# Editing a minibinder against Cmr5

The starting design was a 63-residue minibinder made of two helices joined by a short loop. Its target was Cmr5, a CRISPR type III-B/RAMP module-associated protein from Caloramator.

Target sequence: MDKKKLLKEAESMVSFVKRNQYSNFFDHILNLIEIAENSSEDETERKQKFLKLLSLLKDDKNISILGGGKQVKQGLKDFIENHIMVRKYSDYQIANPRLQNLSLTELKYVFGWARRLAGK

Starting design: QEEEEEEEDREERARVLREMMRMVLEALDSDDEKDQPKALKALMRIYRVIKEIEREEEEREEQ

Folding the sequences together gives this model.
């Protein structure tokens, strides 16, 4: 795990939130990771379930179940589509090349730091 | 002996809840879009209960 590179990605995610004047939505993402972790023991399957959950939140009916105001929900939806770039082919994939090959453990580290840094 | 039964009871509840989460995630694969928000809400409720069980375990172990 290259923590220096992962911290740079966390800073990039915070920049996305601030540049677009969104509210901190990273708690929702971390909760989805923990849901995926509790649903399987296989790391590859966990990442697929996490990406599936993110992909479902692109739909307004699905994201509406989350707490928080419009700046949280719209920001999260935009982040999934345009920063992470979650795509469905035969399986779920991340199209952002800087994130594409990160394990779920590495993604959890990045999102955890993004949450901390965004709350400043 | 009674403490061991309570611990086994908590572990069994957590195991059952994780199985329920797996079943709900699998049902999301069957792709009736109108049921997705309800299934997601169920996942989050189940997850919150699991986290509460884990918090109770952590508090007991710290004593």
């Amino acid at each position: 795990m290259d923590k220096k590179k992962l911290l740079k990605e966390a800073e990039s995610m915070v920049s996305f939130v601030k540049r677009n004047q969104y509210s901190n939505f990273f708690d929702h993402i971390l909760n989805l990771i923990e849901i995926a972790e509790n649903s399987s023991e296989d790391e590859t399957e966990r990442k697929q379930k996490f990406l599936k959950l993110l992909s479902l939140l692109k739909d307004d009916k699905n994201i509406s179940i989350l707490g928080g105001g419009k700046q949280v929900k719209q920001g999260l939806k935009d982040f999934i589509e345009n920063h992470i770039m979650v795509r469905k082919y035969s399986d779920y994939q991340i199209a952002n090349p800087r994130l594409q090959n990160l394990s779920l453990t590495e993604l959890k580290y990045v999102f955890g730091w993004a949450r901390r840094l965004a709350g400043k | 002996q009674e403490e061991e039964e309570e611990e086994e009871d908590r572990e069994e509840r957590a195991r059952v809840l994780r199985e329920m989460m797996r079943m709900v995630l699998e049902a999301l694969d069957s792709d009736d879009e109108k049921d997705q928000p309800k299934a997601l809400k169920a996942l989050m409720r189940i997850y919150r209960v699991i986290k509460e069980i884990e918090r109770e375990e952590e508090e007991r172990e710290e004593q």

On the binder's first helix, Arg18 and Met21 lay by the target's Asn38, with Met21 also touching target Ile35, while Leu25 rested against target Lys49 and Leu53. The binder's loop met target Lys52 through Leu28 and Asp29. On the second helix, Gln36, Pro37, Leu40 and Met44 ran along a target surface formed by Leu56, Lys61, Asn62 and Leu66. Farther along, binder Tyr47 and Lys51 both engaged target Glu34.

Each variant was made from the working design, the best one so far, and compared with it. Nothing here was measured: all structures and outcomes are computed predictions.

## M44F

For M44F, the model expected binding to rise. Binder Met44, on the second helix, had touched only the target's Leu66, whereas phenylalanine also reached Leu32, Ile35 and Ile65. Binder Lys41 settled against target Ile65, although binder Gln36 drew away from target Leu56. The broad, rigid ring probably filled this nonpolar patch better than the slender methionine. M44F was carried forward.

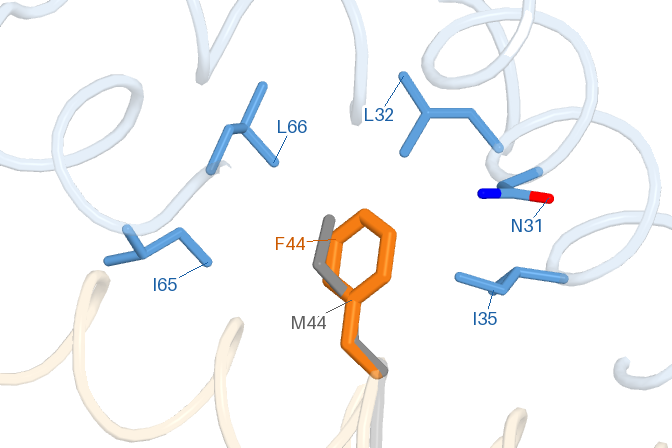
M44F, with the old side chain in gray, the new one in orange, and target Asn31, Leu32, Ile35, Ile65 and Leu66 in blue. These views use one predicted model apiece and draw its polar contacts as dashes; a bond that most other predictions lack is treated as absent in the text.

## R18Q

With R18Q, predicted affinity diminished versus the working design. Both arginine and glutamine hydrogen-bonded to target Asn38, and contacts elsewhere shifted in both directions, so the interface offered no clear explanation. Arginine's charge or length may have mattered. The binder kept Arg18.

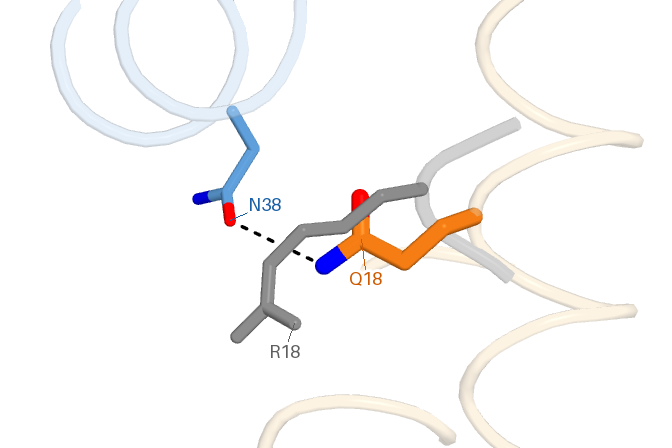
R18Q beside target Asn38.

## M21H and Q36D

Together, M21H and Q36D were predicted to be strongly unfavorable for binding. Binder Met21 had leaned on target Ile35 and Asn38, and binder Gln36 had hydrogen-bonded to target Asn62. The variant could not be placed reliably on the target, so its contacts were unknown and neither edit could be singled out. Both were dropped.

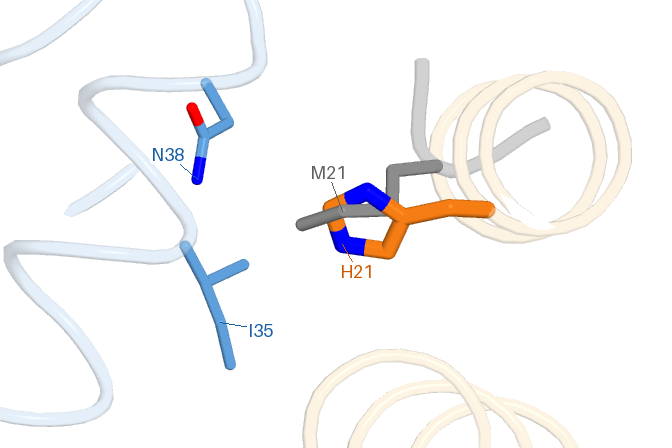
M21H with target Ile35 and Asn38.

## M21N and M23D

As for M21N with M23D, the binder ended up binding better in the prediction. Binder Asn21 traded methionine's packing for a hydrogen bond to the backbone of target Ile35, while position 23 made no lasting contact before or after. Binder Leu40 reached target Ile65, and binder Tyr47 gained a hydrogen bond to target Asn31. In exchange, binder Arg18 lost its hydrogen bond, and binder Leu25 let go of target Lys49 and Lys52.

A short amide is well suited to bonding with a backbone, which makes Asn21 a plausible contributor, but the edits were never tested apart. Both entered the working design.

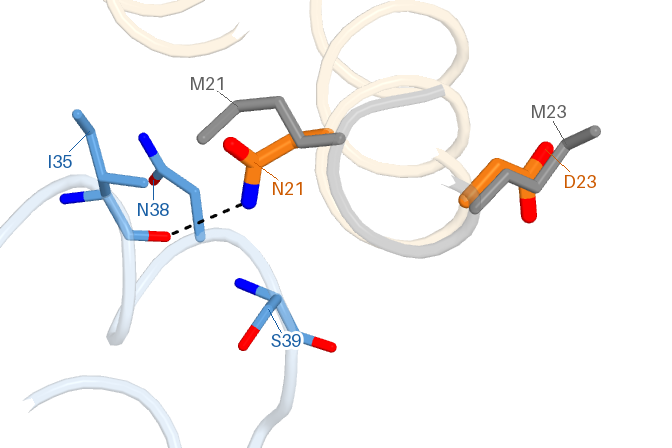
M21N and M23D, shown with target Ile35, Asn38 and Ser39.

## E26D

Once E26D was made, the binder was expected to bind the target better. Binder Glu26, near the end of the first helix, had lacked a consistent partner. Aspartate formed a salt bridge with target Lys49, despite also lying near the negative charge of target Glu45. Binder Leu25 regained its contacts with target Lys49 and Lys52, and binder Leu28 made a backbone hydrogen bond to Lys52, while binder Asp29 lost its salt bridge there.

The edit preserved the charge, so the gain probably came from where the shorter side chain held it. E26D was carried forward.

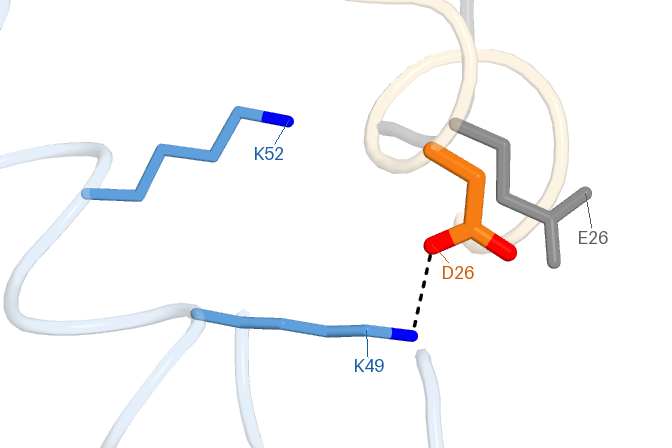
E26D with target Lys49 and Lys52.

## N21S

In the N21S variant, predicted recognition of the target was poorer. In the working design, binder Asn21 bonded to the backbone of target Ile35 and touched target Asn38. Serine bonded to target Ser39 instead, and binder Tyr47 lost its hold on target Asn31. This suggests that the partner and geometry of the hydrogen bond mattered. Asn21 stayed.

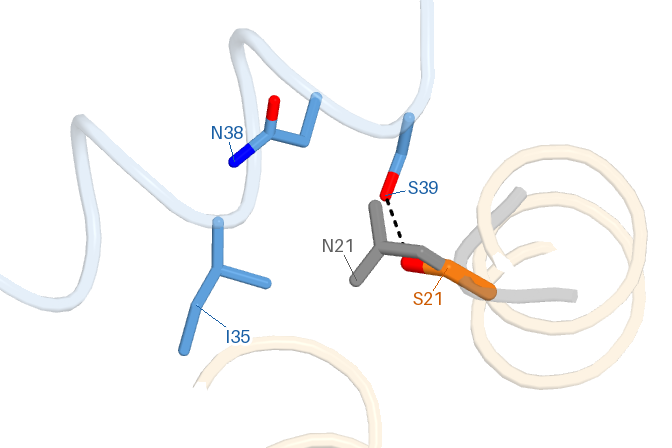
N21S near target Ile35, Asn38 and Ser39.

## R18Q and K41R

For R18Q with K41R, the model expected binding to fall sharply. Binder Arg18 had rested against target Asn38, and binder Lys41 against target Ile65. No trustworthy arrangement of the new complex emerged. R18Q had already fared poorly alone, but the share due to K41R remained unknown. Neither was kept.

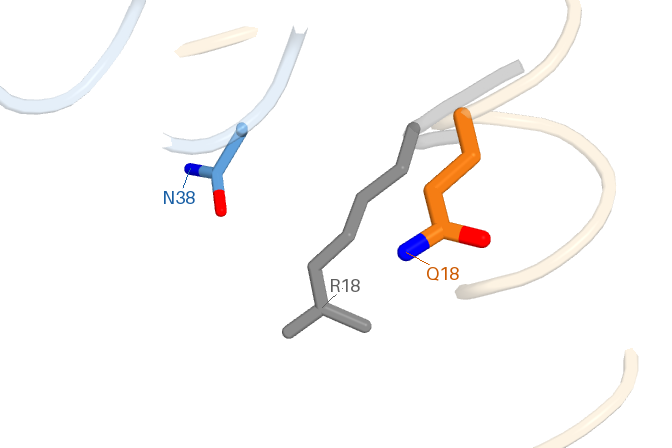
The R18Q edit of this pair, with target Asn38.

## D31G and Y47W

With D31G and Y47W, predicted affinity stayed about level with the working design. Glycine removed the salt bridge between the binder's loop and target Lys88. Binder Trp47 preserved tyrosine's hydrogen bond to target Glu34 and its contact with target Ile35, but touched target Asn38 in place of Asn31.

Binder Arg18 and Arg22 gained hydrogen bonds to target Asn38, while binder Asn21 lost its hydrogen bond and Asp26 its salt bridge. Gains and losses may have offset each other, and the working design was unchanged.

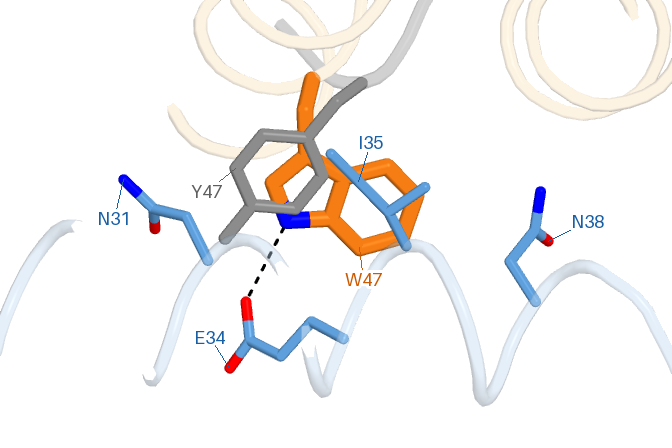
Y47W among target Asn31, Glu34, Ile35 and Asn38.

## K51A

K51A was predicted to be highly unfavorable for binding. Alanine could not replace the salt bridge from binder Lys51 to target Glu34, and binder Tyr47, one helical turn away, also lost its hydrogen bond to that glutamate. The lysine seems to have supported a small polar network around the carboxylate, and it was retained.

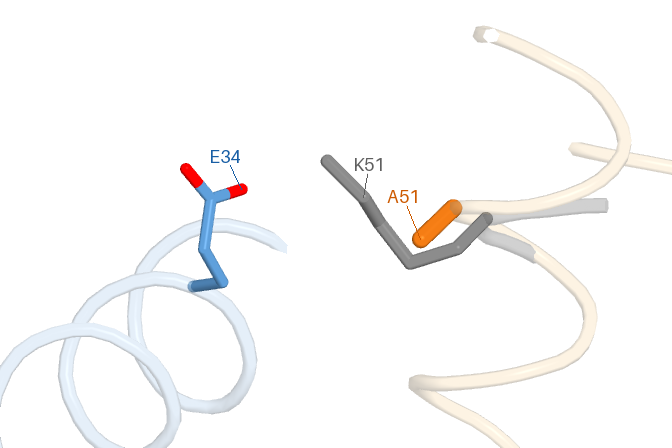
K51A with target Glu34.

## R18Q and M20R

As for R18Q with M20R, modelled binding ended up far worse. Binder Gln18 only grazed target Asn38, where arginine had packed, and binder Ile50 lost contact with the same residue. Binder position 20 had no regular partner as either methionine or arginine. The direction agreed with R18Q alone, although M20R may have added to the drop. Both edits were discarded.

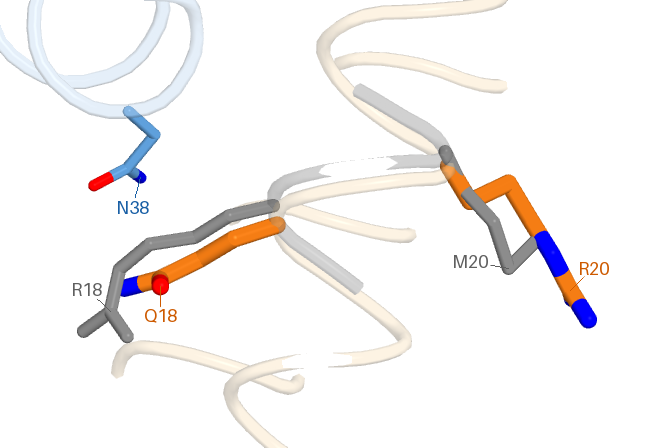
R18Q and M20R, shown with target Asn38.

## S30R and Q36V

With S30R and Q36V in place, the binder was expected to bind the target worse. In the binder's loop, Ser30 had hydrogen-bonded to target Lys88, but arginine found no stable partner. Binder Val36 touched target Leu56 and Asn62, yet its nonpolar side chain could not repeat glutamine's hydrogen bond to the latter.

Either missing bond could have contributed. New salt bridges from binder Asp29 and Asp31 to target Lys49 and Lys52, respectively, apparently did not compensate, and the pair was dropped.

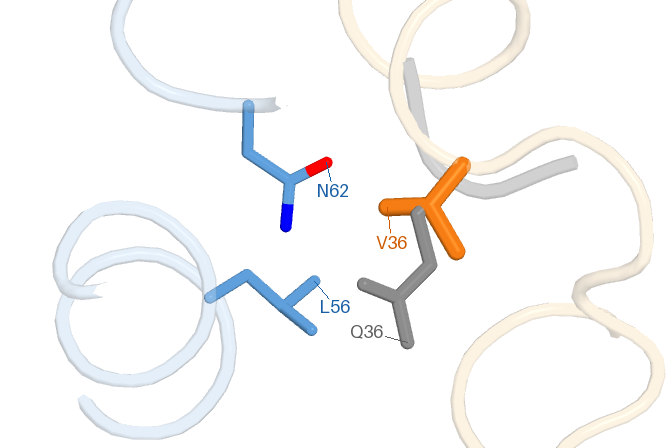
Q36V beside target Leu56 and Asn62.

## E8R

In the E8R variant, predicted recognition of the target was intact. Binder position 8, early in the first helix, did not engage the target with either side chain, which probably explains why reversing its charge mattered little. Binder Ile50 slipped off target Asn38 without evident cost. The edit was not adopted.

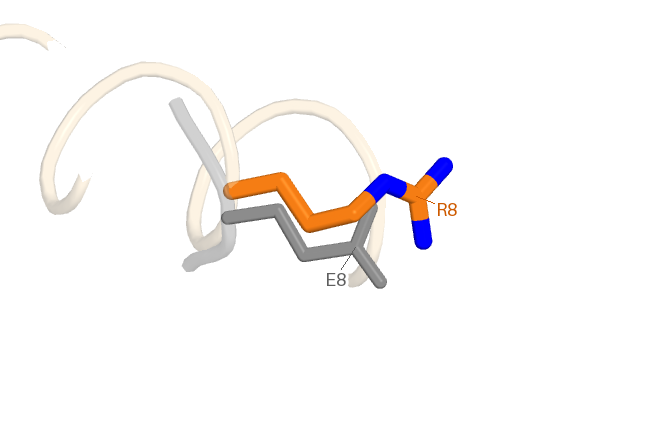
E8R, with no target residue near enough to be drawn.

## E62G

For E62G, the model expected binding to hold. This position, near the binder's C-terminus, made no persistent target contact as glutamate or glycine. Glycine tends to loosen helices, but that may matter little at an end. Again only the contact between binder Ile50 and target Asn38 was lost, and the working design stood.

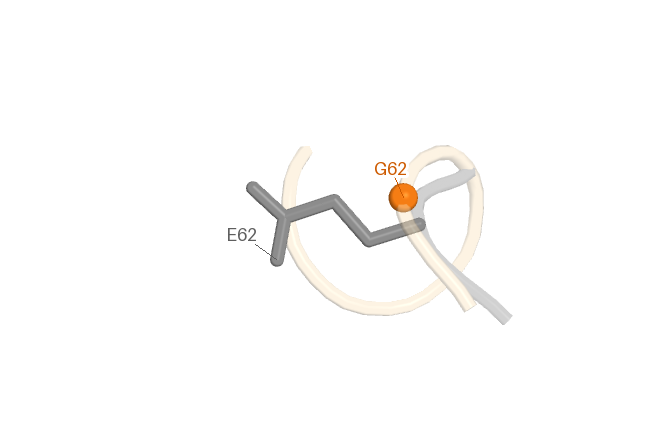
E62G, with no target residue in drawing range.

## I50H

With I50H, predicted affinity fell far below that of the working design. Binder His50 still touched target Asn38 and even added a hydrogen bond to it. However, binder Arg22 parted from target Ser39 and binder Leu43 from target Ile35, while binder Asp29 and Leu40 gained contacts with target Lys52 and Leu56.

The polar ring may have shifted how the helices sat, though the contacts do not account for so large a drop. The binder kept Ile50.

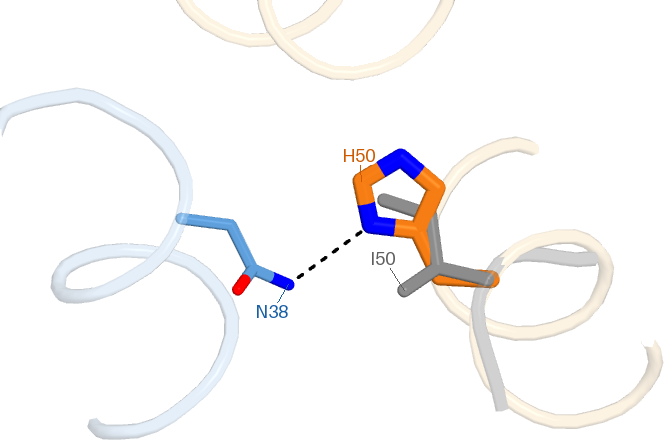
I50H next to target Asn38.

## R18Q and R55A

Combining R18Q with R55A was very unfavorable for computed binding. Binder Gln18 again scarcely reached target Asn38, and binder position 55 had no settled contact before or after. Binder Ile50 also left target Asn38, but that had happened in neutral variants too. Losing Arg18 is a plausible cause, although R55A was not tested alone. Neither edit was carried forward.

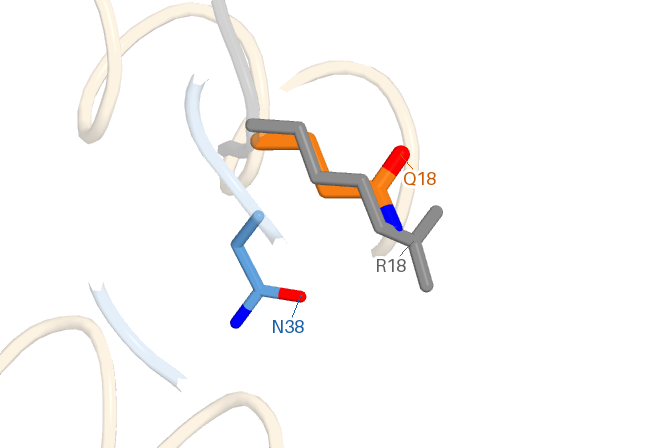
The R18Q edit of this variant beside target Asn38.

## P37A

As for P37A, the binder ended up with much weaker predicted binding. Binder Pro37, early in the second helix, had sat against target Lys61. The variant's position on the target was too uncertain for its contacts to be read. Proline restricts the backbone and may have helped shape the region after the loop, so the loss could reflect geometry as well as packing. Pro37 stayed.

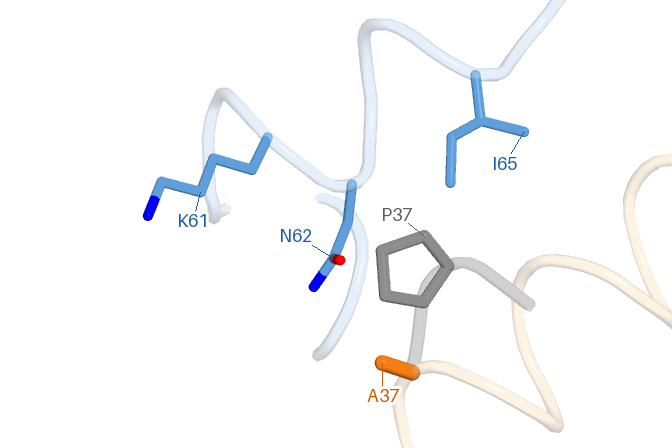
P37A with target Lys61, Asn62 and Ile65.

## K51E

When K51E was made, the binder was predicted to bind the target worse. As with alanine, the salt bridge to target Glu34 vanished, along with the hydrogen bond from binder Tyr47. Both substitutions thus pointed to the value of a positive charge here, although the contacts do not explain why glutamate cost less than alanine. The edit was dropped.

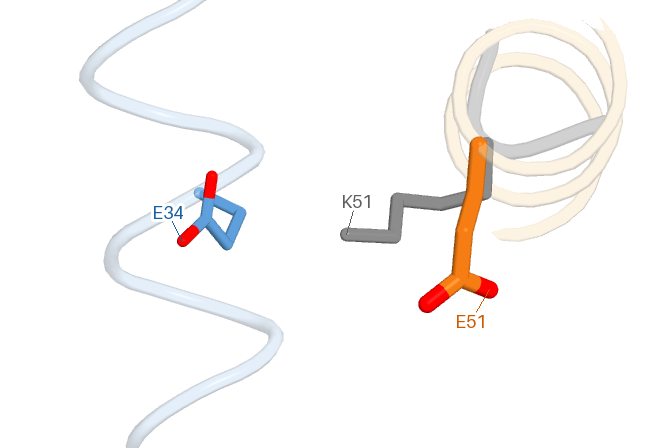
K51E with target Glu34.

## The final design

The best design carried M21N, M23D, E26D and M44F. It was predicted to bind far better than the starting design, and its interface was modelled with confidence.

Final design: QEEEEEEEDREERARVLREMNRDVLDALDSDDEKDQPKALKALFRIYRVIKEIEREEEEREEQ

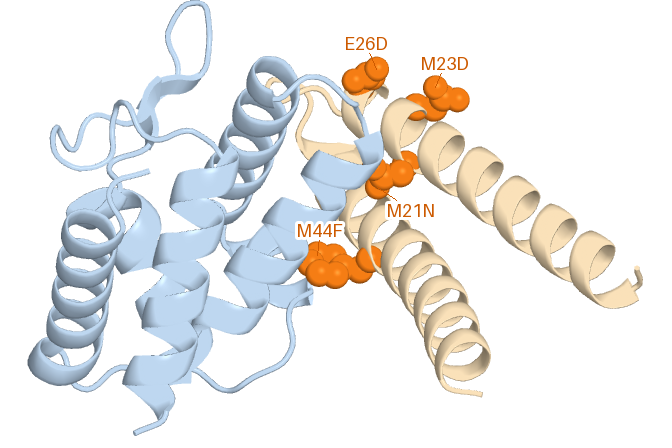
The whole final complex, with the target in pale blue, the binder in pale orange, and the side chains that differ from the start as orange spheres.

## What Cmr5 wants from a binder

The predictions favored phenylalanine at binder position 44, against the target's nonpolar patch of Leu32, Ile35, Ile65 and Leu66. They also favored well-placed opposite charges: a short aspartate at binder position 26 for target Lys49, and lysine at 51 for target Glu34. Binder position 47 served that same glutamate with an aromatic hydrogen-bond donor, either tyrosine or, alongside D31G, tryptophan.

Around target Ile35 and Asn38, the preferred binder residues were arginine at 18, isoleucine at 50 and asparagine at 21, the last introduced together with Asp23. Near the loop, the predictions favored keeping binder Pro37 and, less certainly because they changed only in paired edits, the hydrogen-bonding Ser30 and Gln36.

The binder changes to avoid, by these predictions, were glutamine at 18, serine at 21, alanine at 37, histidine at 50 and removal of the positive charge at 51. Positions 8 and 62 tolerated the edits tried but offered no predicted gain.